# Designing a nanobody against a nitrile hydratase beta subunit domain-containing protein

The surface this nanobody covers is mostly helical, with exposed leucines set among charged side chains and a short loop joining two helices. It belongs to a bacterial nitrile hydratase beta subunit domain-containing protein. All structures and binding effects here are model predictions, not experimental findings.

Target sequence: MANKRGEPRKFAIPTSFEQARDELFSHILRCGVLEAAPEHQKEWFDDTLLYLADRFADLTETELNDLRVLGERYCRPVVPRGAPVGVNA

Starting nanobody: QVQLVESGGALVQPGGSLRLSCAASGFTLGSSIDRWYRQAPGKEREWVAGIFSRSGSTKYEDSVKGRFTISRDDARNTVYLQMNSLKPEDTAVYYCAKLVTSTSGLVVEYWGQGTQVTVSS

Predicted complex (target, then binder):
């Protein structure tokens, strides 16, 4: 299989959704939104989803709303971020 | 309720120009992204251009860069697509769309009904 050796593969490139998700999570960690009141978190997500839609023009309405669900869930994780996987509550 | 109505589509010769308009009516809050799409017969709808109201940032699909310009007139609640140096491959139904965040936090994309652009010699 000649093309499996060391050449970047097209399907190794993340989709626009995956790139937007990773950028969203990075912004959540950097911008202090986790410390904001719930109404300010809403405003932040409203603005941030439009920013992502502008940057990733191929994202659909459904994908943008899925990103919001993921981002809001990331703000309220079941297991604290920074805890090793496998640490029992 | 937001409604979008496109106008300005016409038959034009190659090398010609058209300006499409997208008039919005109804209530819109906050920032929006306005976009133009096009769909040629037998092809999938493709994104053409976008403008973000907050920053004024414009973006274009590669095949239209330098020929098409998207702009907004906030006083008239209207978005334009200026199309210059038109080619037969630009023949399509052109749709405007407006992406907003609703009061519930959902992203909603509103669509116009389309305007036909035909570039033919």

Numbering runs sequentially along each chain rather than following an antibody scheme. Target residues are labelled as such, and all others are the binder's.

At the start, CDR1 and CDR2 sit around target L50 and D54, while CDR3 makes backbone hydrogen bonds to target K42, E61, N65 and R68. Each trial modifies the current lead and is compared with it.

## Trial 1: S31T+I33V

The predicted effect of S31T+I33V on binding is a probable improvement. In CDR1, S31 only grazes target L50, whereas threonine, with its extra methyl, rests against it. The smaller V33 retains isoleucine's contacts with target L50, A53 and D54, and R35 gains a hydrogen bond to the backbone of target A57. A snugger fit around the leucine is plausible, though neither change is tested alone. Both carry forward.

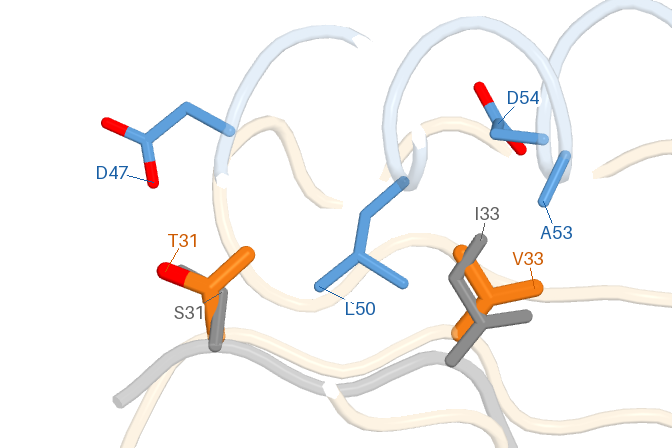
S31T+I33V near target L50, A53 and D54, with old side chains gray, new ones orange and target residues blue. In every panel, a dashed line is a polar contact in that particular model; the text goes by what most predictions agree on, which may be fewer bonds.

## Trial 2: T101V

With T101V, predicted affinity improves. In CDR3, T101 lies against target D46 and hydrogen bonds to its backbone. Valine gives up that bond, keeps the packing and also reaches target L50. The side chains are similar in shape, so covering the leucine with a methyl is probably worth more than the hydroxyl's bond. V101 joins the current lead.

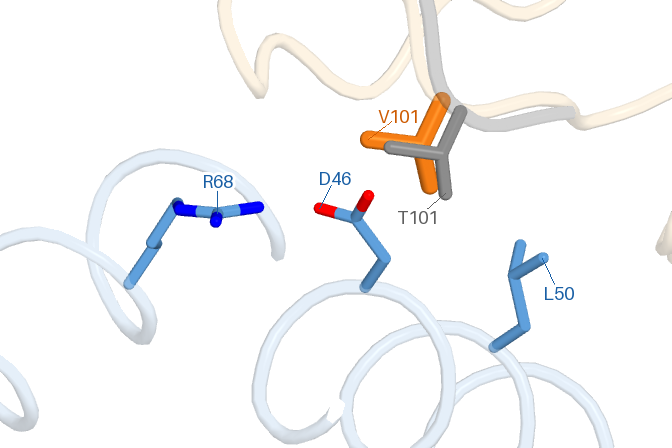
T101V with target D46, L50 and R68.

## Trial 3: L106T

Between the current lead and the L106T variant, neither is predicted to be the better binder. This CDR3 position only brushes target N65 with either side chain, which may explain why a smaller, more polar residue makes little difference. L106 stays.

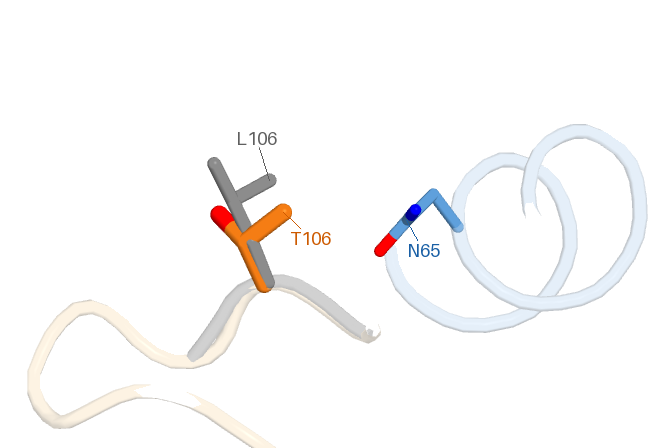
L106T beside target N65.

## Trial 4: V33R+R54H

As a result of V33R+R54H, a great deal of predicted affinity is lost. R33 keeps valine's contacts with target L50 and D54 and adds a salt bridge to the latter. In CDR2, H54 loses arginine's packing and salt bridge with target D47. Elsewhere, T31 comes off target L50 and L99 settles against target L64.

The long arginine may disturb CDR1 packing, but the two changes cannot be separated here. A new salt bridge does not guarantee a gain, and both are dropped.

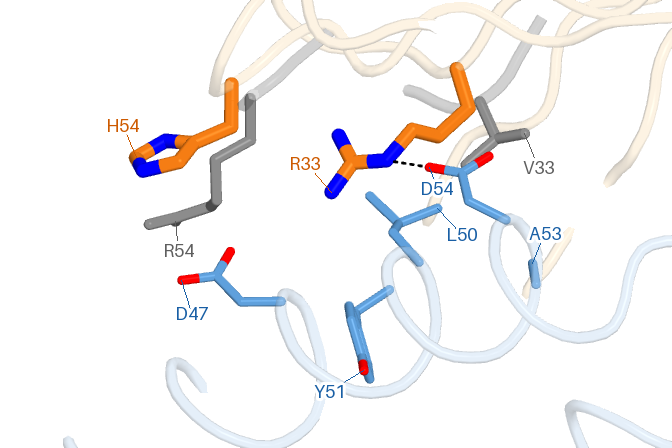
V33R+R54H with target D47, L50 and D54.

## Trial 5: G105W

There is reason to expect that G105W makes binding much weaker. Tryptophan keeps this CDR3 position's backbone hydrogen bond to target R68 and adds packing against target K42 and R68, but T103 loses its backbone bond to target K42. The loop probably needs glycine's small size or conformational freedom to lie properly. G105 stays.

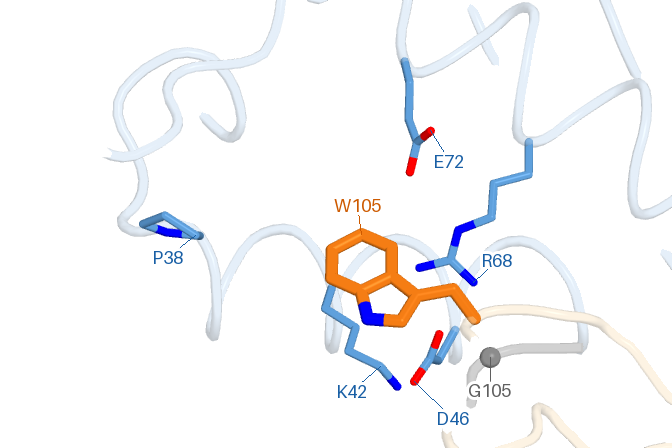
G105W among target K42, D46 and R68.

## Trial 6: F52M+V101D

In the presence of F52M+V101D, modelled binding appears greatly diminished. In the current lead, F52 of CDR2 covers target L50, Y51 and D54, and V101 touches target D46 and L50. The variant cannot be placed reliably, so its contacts are unknown. Aspartate would put a negative charge beside an acid and a leucine, while methionine removes a flat ring. Either could hurt, and neither is kept.

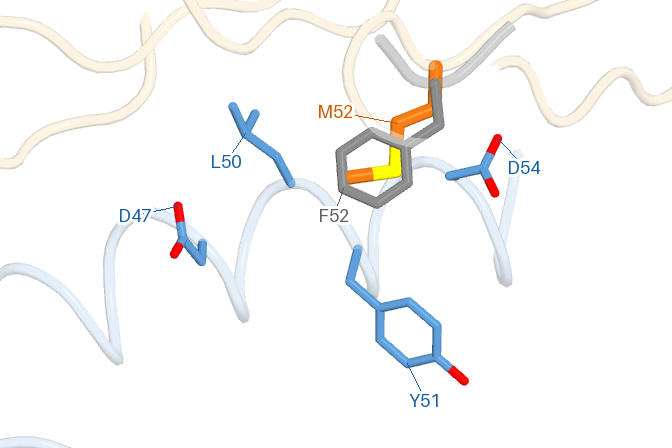
F52M near target L50, Y51 and D54.

## Trial 7: R54S+T103N+G105L+V107I

The prediction for R54S+T103N+G105L+V107I is a probable impairment, and a large one. S54 loses the salt bridge to target D47. N103 and L105 lose their backbone hydrogen bonds to target K42 and R68 respectively, although L105 now leans on that lysine. I107 preserves valine's packing with target L49 and L64 and its backbone bond to target N65.

As with G105W, bulk at position 105 may displace the loop, though the other changes could contribute. The current lead stands.

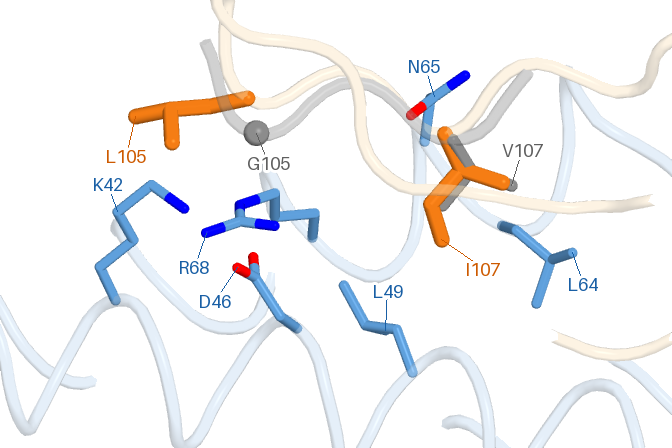
G105L and V107I with target K42, L49, L64, N65 and R68.

## Trial 8: V100T+S102T

With V100T+S102T, computed affinity worsens sharply. These CDR3 residues start with only marginal contacts, V100 with target L50 and S102 with target K42, and the variant has no dependable bound structure. The contacts do not explain so large a loss. Both changes are discarded.

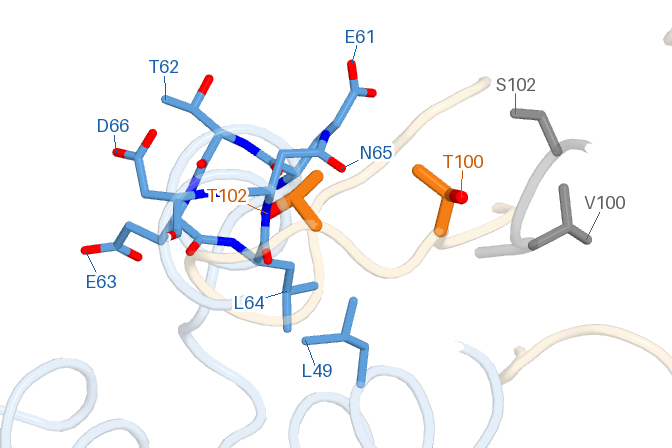
V100T+S102T laid onto the earlier design's pose, with target L49, E61, L64 and N65.

## Trial 9: T31V+V33P+F52H+R54L

Of the current lead and the T31V+V33P+F52H+R54L variant, the better predicted binder is the current lead, by far. The original residues together cover target D47, L50, Y51 and D54, and the model finds no convincing placement for the variant. Proline could distort CDR1, histidine makes the ring at 52 more polar, and leucine cannot form a salt bridge. Their separate effects are unknown, and none carries forward.

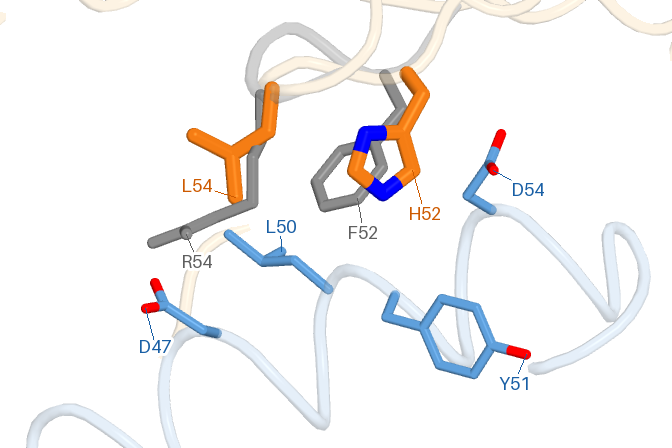
F52H and R54L laid onto the earlier design's pose, near target D47, L50, Y51 and D54.

## Trial 10: G30T

As a result of G30T, predicted affinity is neither gained nor lost. Neither residue makes lasting contact with the target, and this part of CDR1 seems to have room for a small side chain. G30 stays.

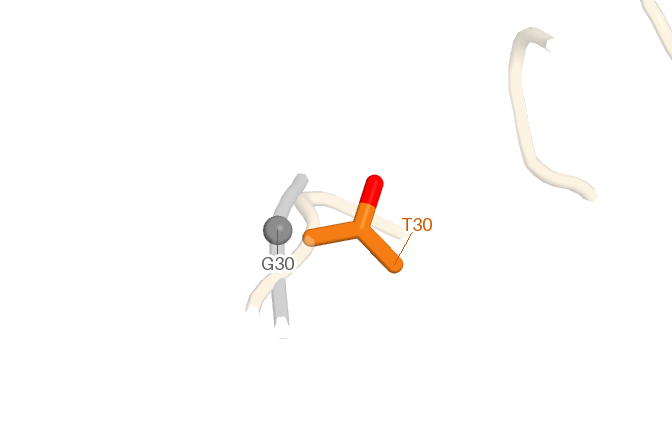
G30T, with no target residue close enough to draw.

## Trial 11: L106S+V107Q

Expect L106S+V107Q to make binding much weaker. L106 hardly meets the target, but V107 sits against target L49 and L64 and makes a backbone bond to target N65. The variant's binding mode is uncertain. Since position 106 has already tolerated threonine, the likelier cause is a polar glutamine facing two leucines. Neither change is kept.

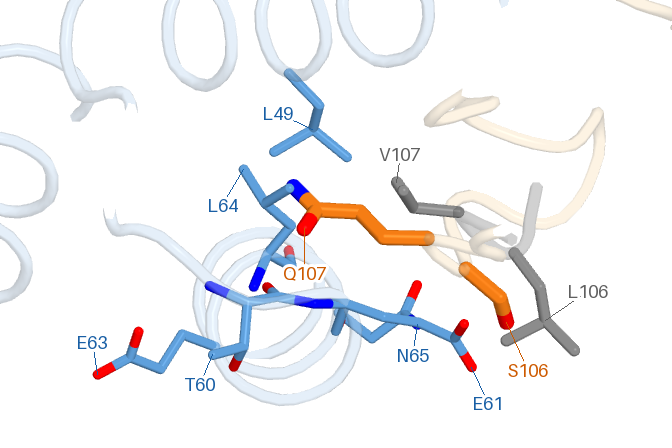
L106S+V107Q laid onto the earlier design's pose, with target L49, L64 and N65.

## Trial 12: R54S+T103K

With R54S+T103K present, modelled binding appears unaffected. S54 gives up the packing and salt bridge with target D47, while K103 keeps the backbone bond to target K42, which needs no particular side chain. The salt bridge therefore looks dispensable, unless lysine compensates, and its loss alone is unlikely to explain trials 4 and 7. The current lead is unchanged.

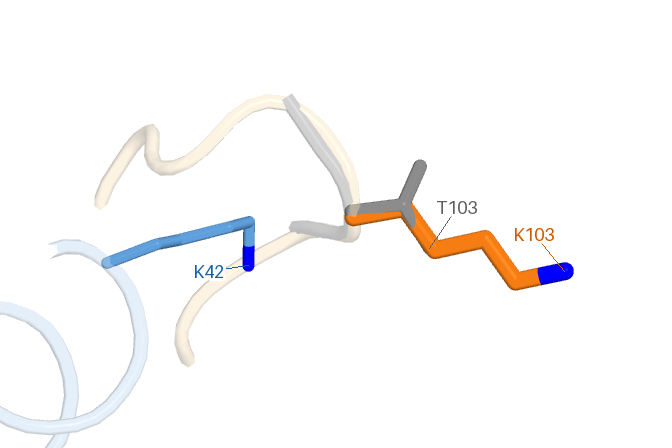
T103K beside target K42.

## Trial 13: F52Y+L99I+L106T+E109F

For F52Y+L99I+L106T+E109F, the prediction is a probable improvement. Y52 covers target L50, Y51 and D54 just as phenylalanine does. In CDR3, I99 still skims target L50 and A53 but no longer L64, and T106 still brushes target N65.

The clearest difference is at 109. Glutamate offers only a backbone bond to target E61, whereas phenylalanine keeps it and lies against target T60, E61 and L64. Adding nonpolar surface while removing a negative charge near an acid could explain the gain, but that change is not isolated. All four carry forward.

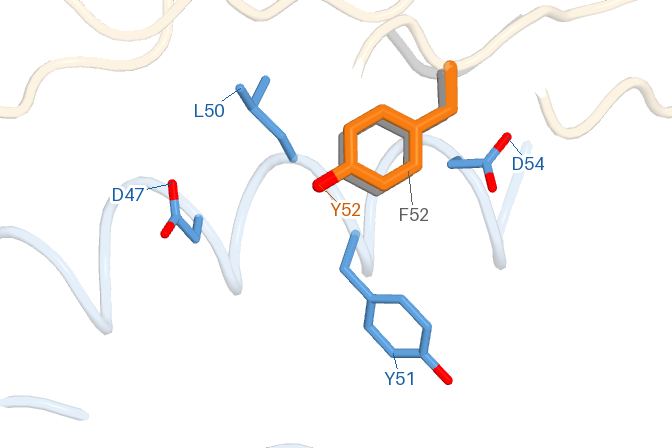
F52Y with target L50, Y51 and D54.

## Trial 14: Y52F+F109E

With Y52F+F109E, predicted affinity worsens. This reverses half of the previous trial, leaving I99 and T106. Position 52 contacts the same residues as before, while E109 keeps its backbone bond but loses the packing with target T60, E61 and L64. At least one of Y52 and F109 therefore seems to matter, and the contacts point toward F109. Both stay.

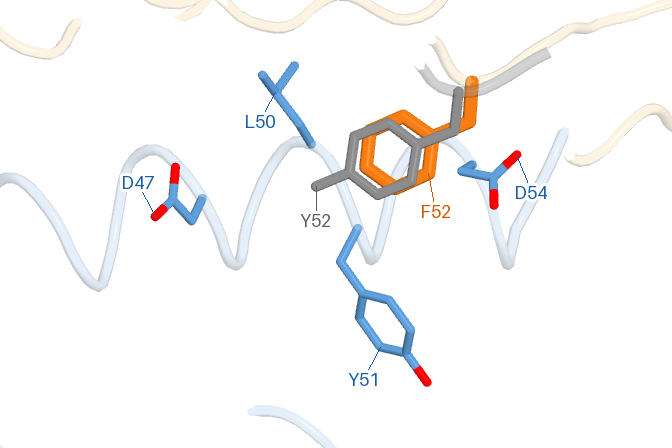
Y52F with target L50, Y51 and D54.

## Trial 15: V100T

Of the current lead and the V100T variant, neither is predicted to bind better. Both side chains only graze target L50. This shifts suspicion in trial 8 toward S102T or the combination, although the current lead has changed since then. V100 stays.

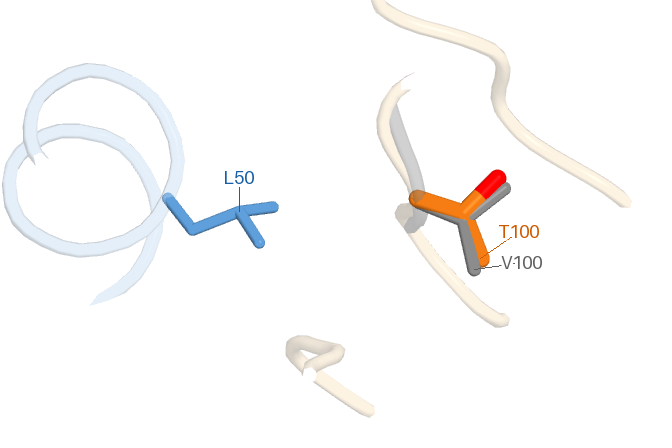
V100T beside target L50.

## Trial 16: Y52D+K59N+G105W+V107K

In the presence of Y52D+K59N+G105W+V107K, computed binding appears severely diminished. No trustworthy complex emerges, so any explanation rests on the old contacts. Aspartate replaces the ring beside target L50 and D54, asparagine removes the CDR2 salt bridge to target D54, and lysine brings charge to target L49 and L64. G105W is already unfavorable alone. None is kept.

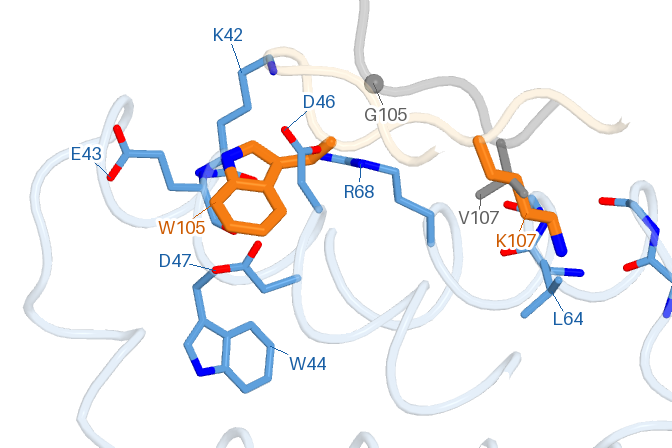
G105W and V107K laid onto the earlier design's pose, with target K42, L64, N65 and R68.

## What this target wants from a binder

The best design comes from trial 13 and carries S31T+I33V+F52Y+L99I+T101V+L106T+E109F. It is predicted to bind far better than the start, and its interface is modelled with confidence.

Final sequence: QVQLVESGGALVQPGGSLRLSCAASGFTLGTSVDRWYRQAPGKEREWVAGIYSRSGSTKYEDSVKGRFTISRDDARNTVYLQMNSLKPEDTAVYYCAKIVVSTSGTVVFYWGQGTQVTVSS

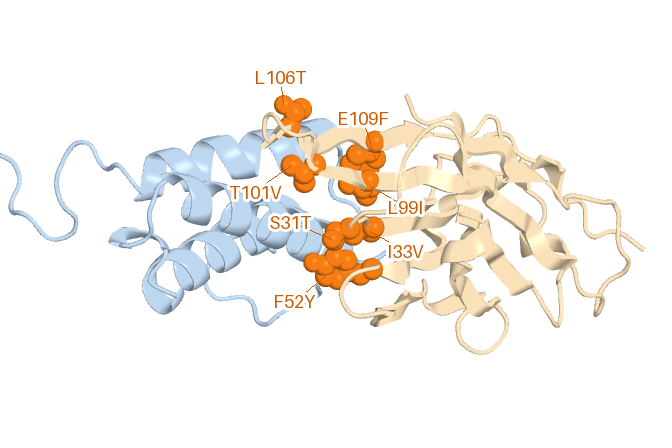
The final complex, with the target pale blue, the binder pale orange and side chains that differ from the start as orange spheres.

The predictions favor covering the target's leucines. Compact T31, V33 and V101 surround target L50 together with an aromatic ring at 52. Nonpolar V107 meets target L49 and L64, and F109 extends that patch.

They also favor preserving the CDR3 backbone bonds at 103, 105, 107 and 109, with glycine at 105. R35 and framework W47 hold the target loop at A57, and K59 pairs with target D54, though none is tested alone. Positions 30, 100 and 106 accept threonine, and the R54 salt bridge appears optional.

The clearest thing to avoid is bulk at 105. Combined changes also argue, less directly, against charged or strongly polar residues at 101 and 107, arginine or proline at 33, replacing phenylalanine or tyrosine at 52, and threonine at 102.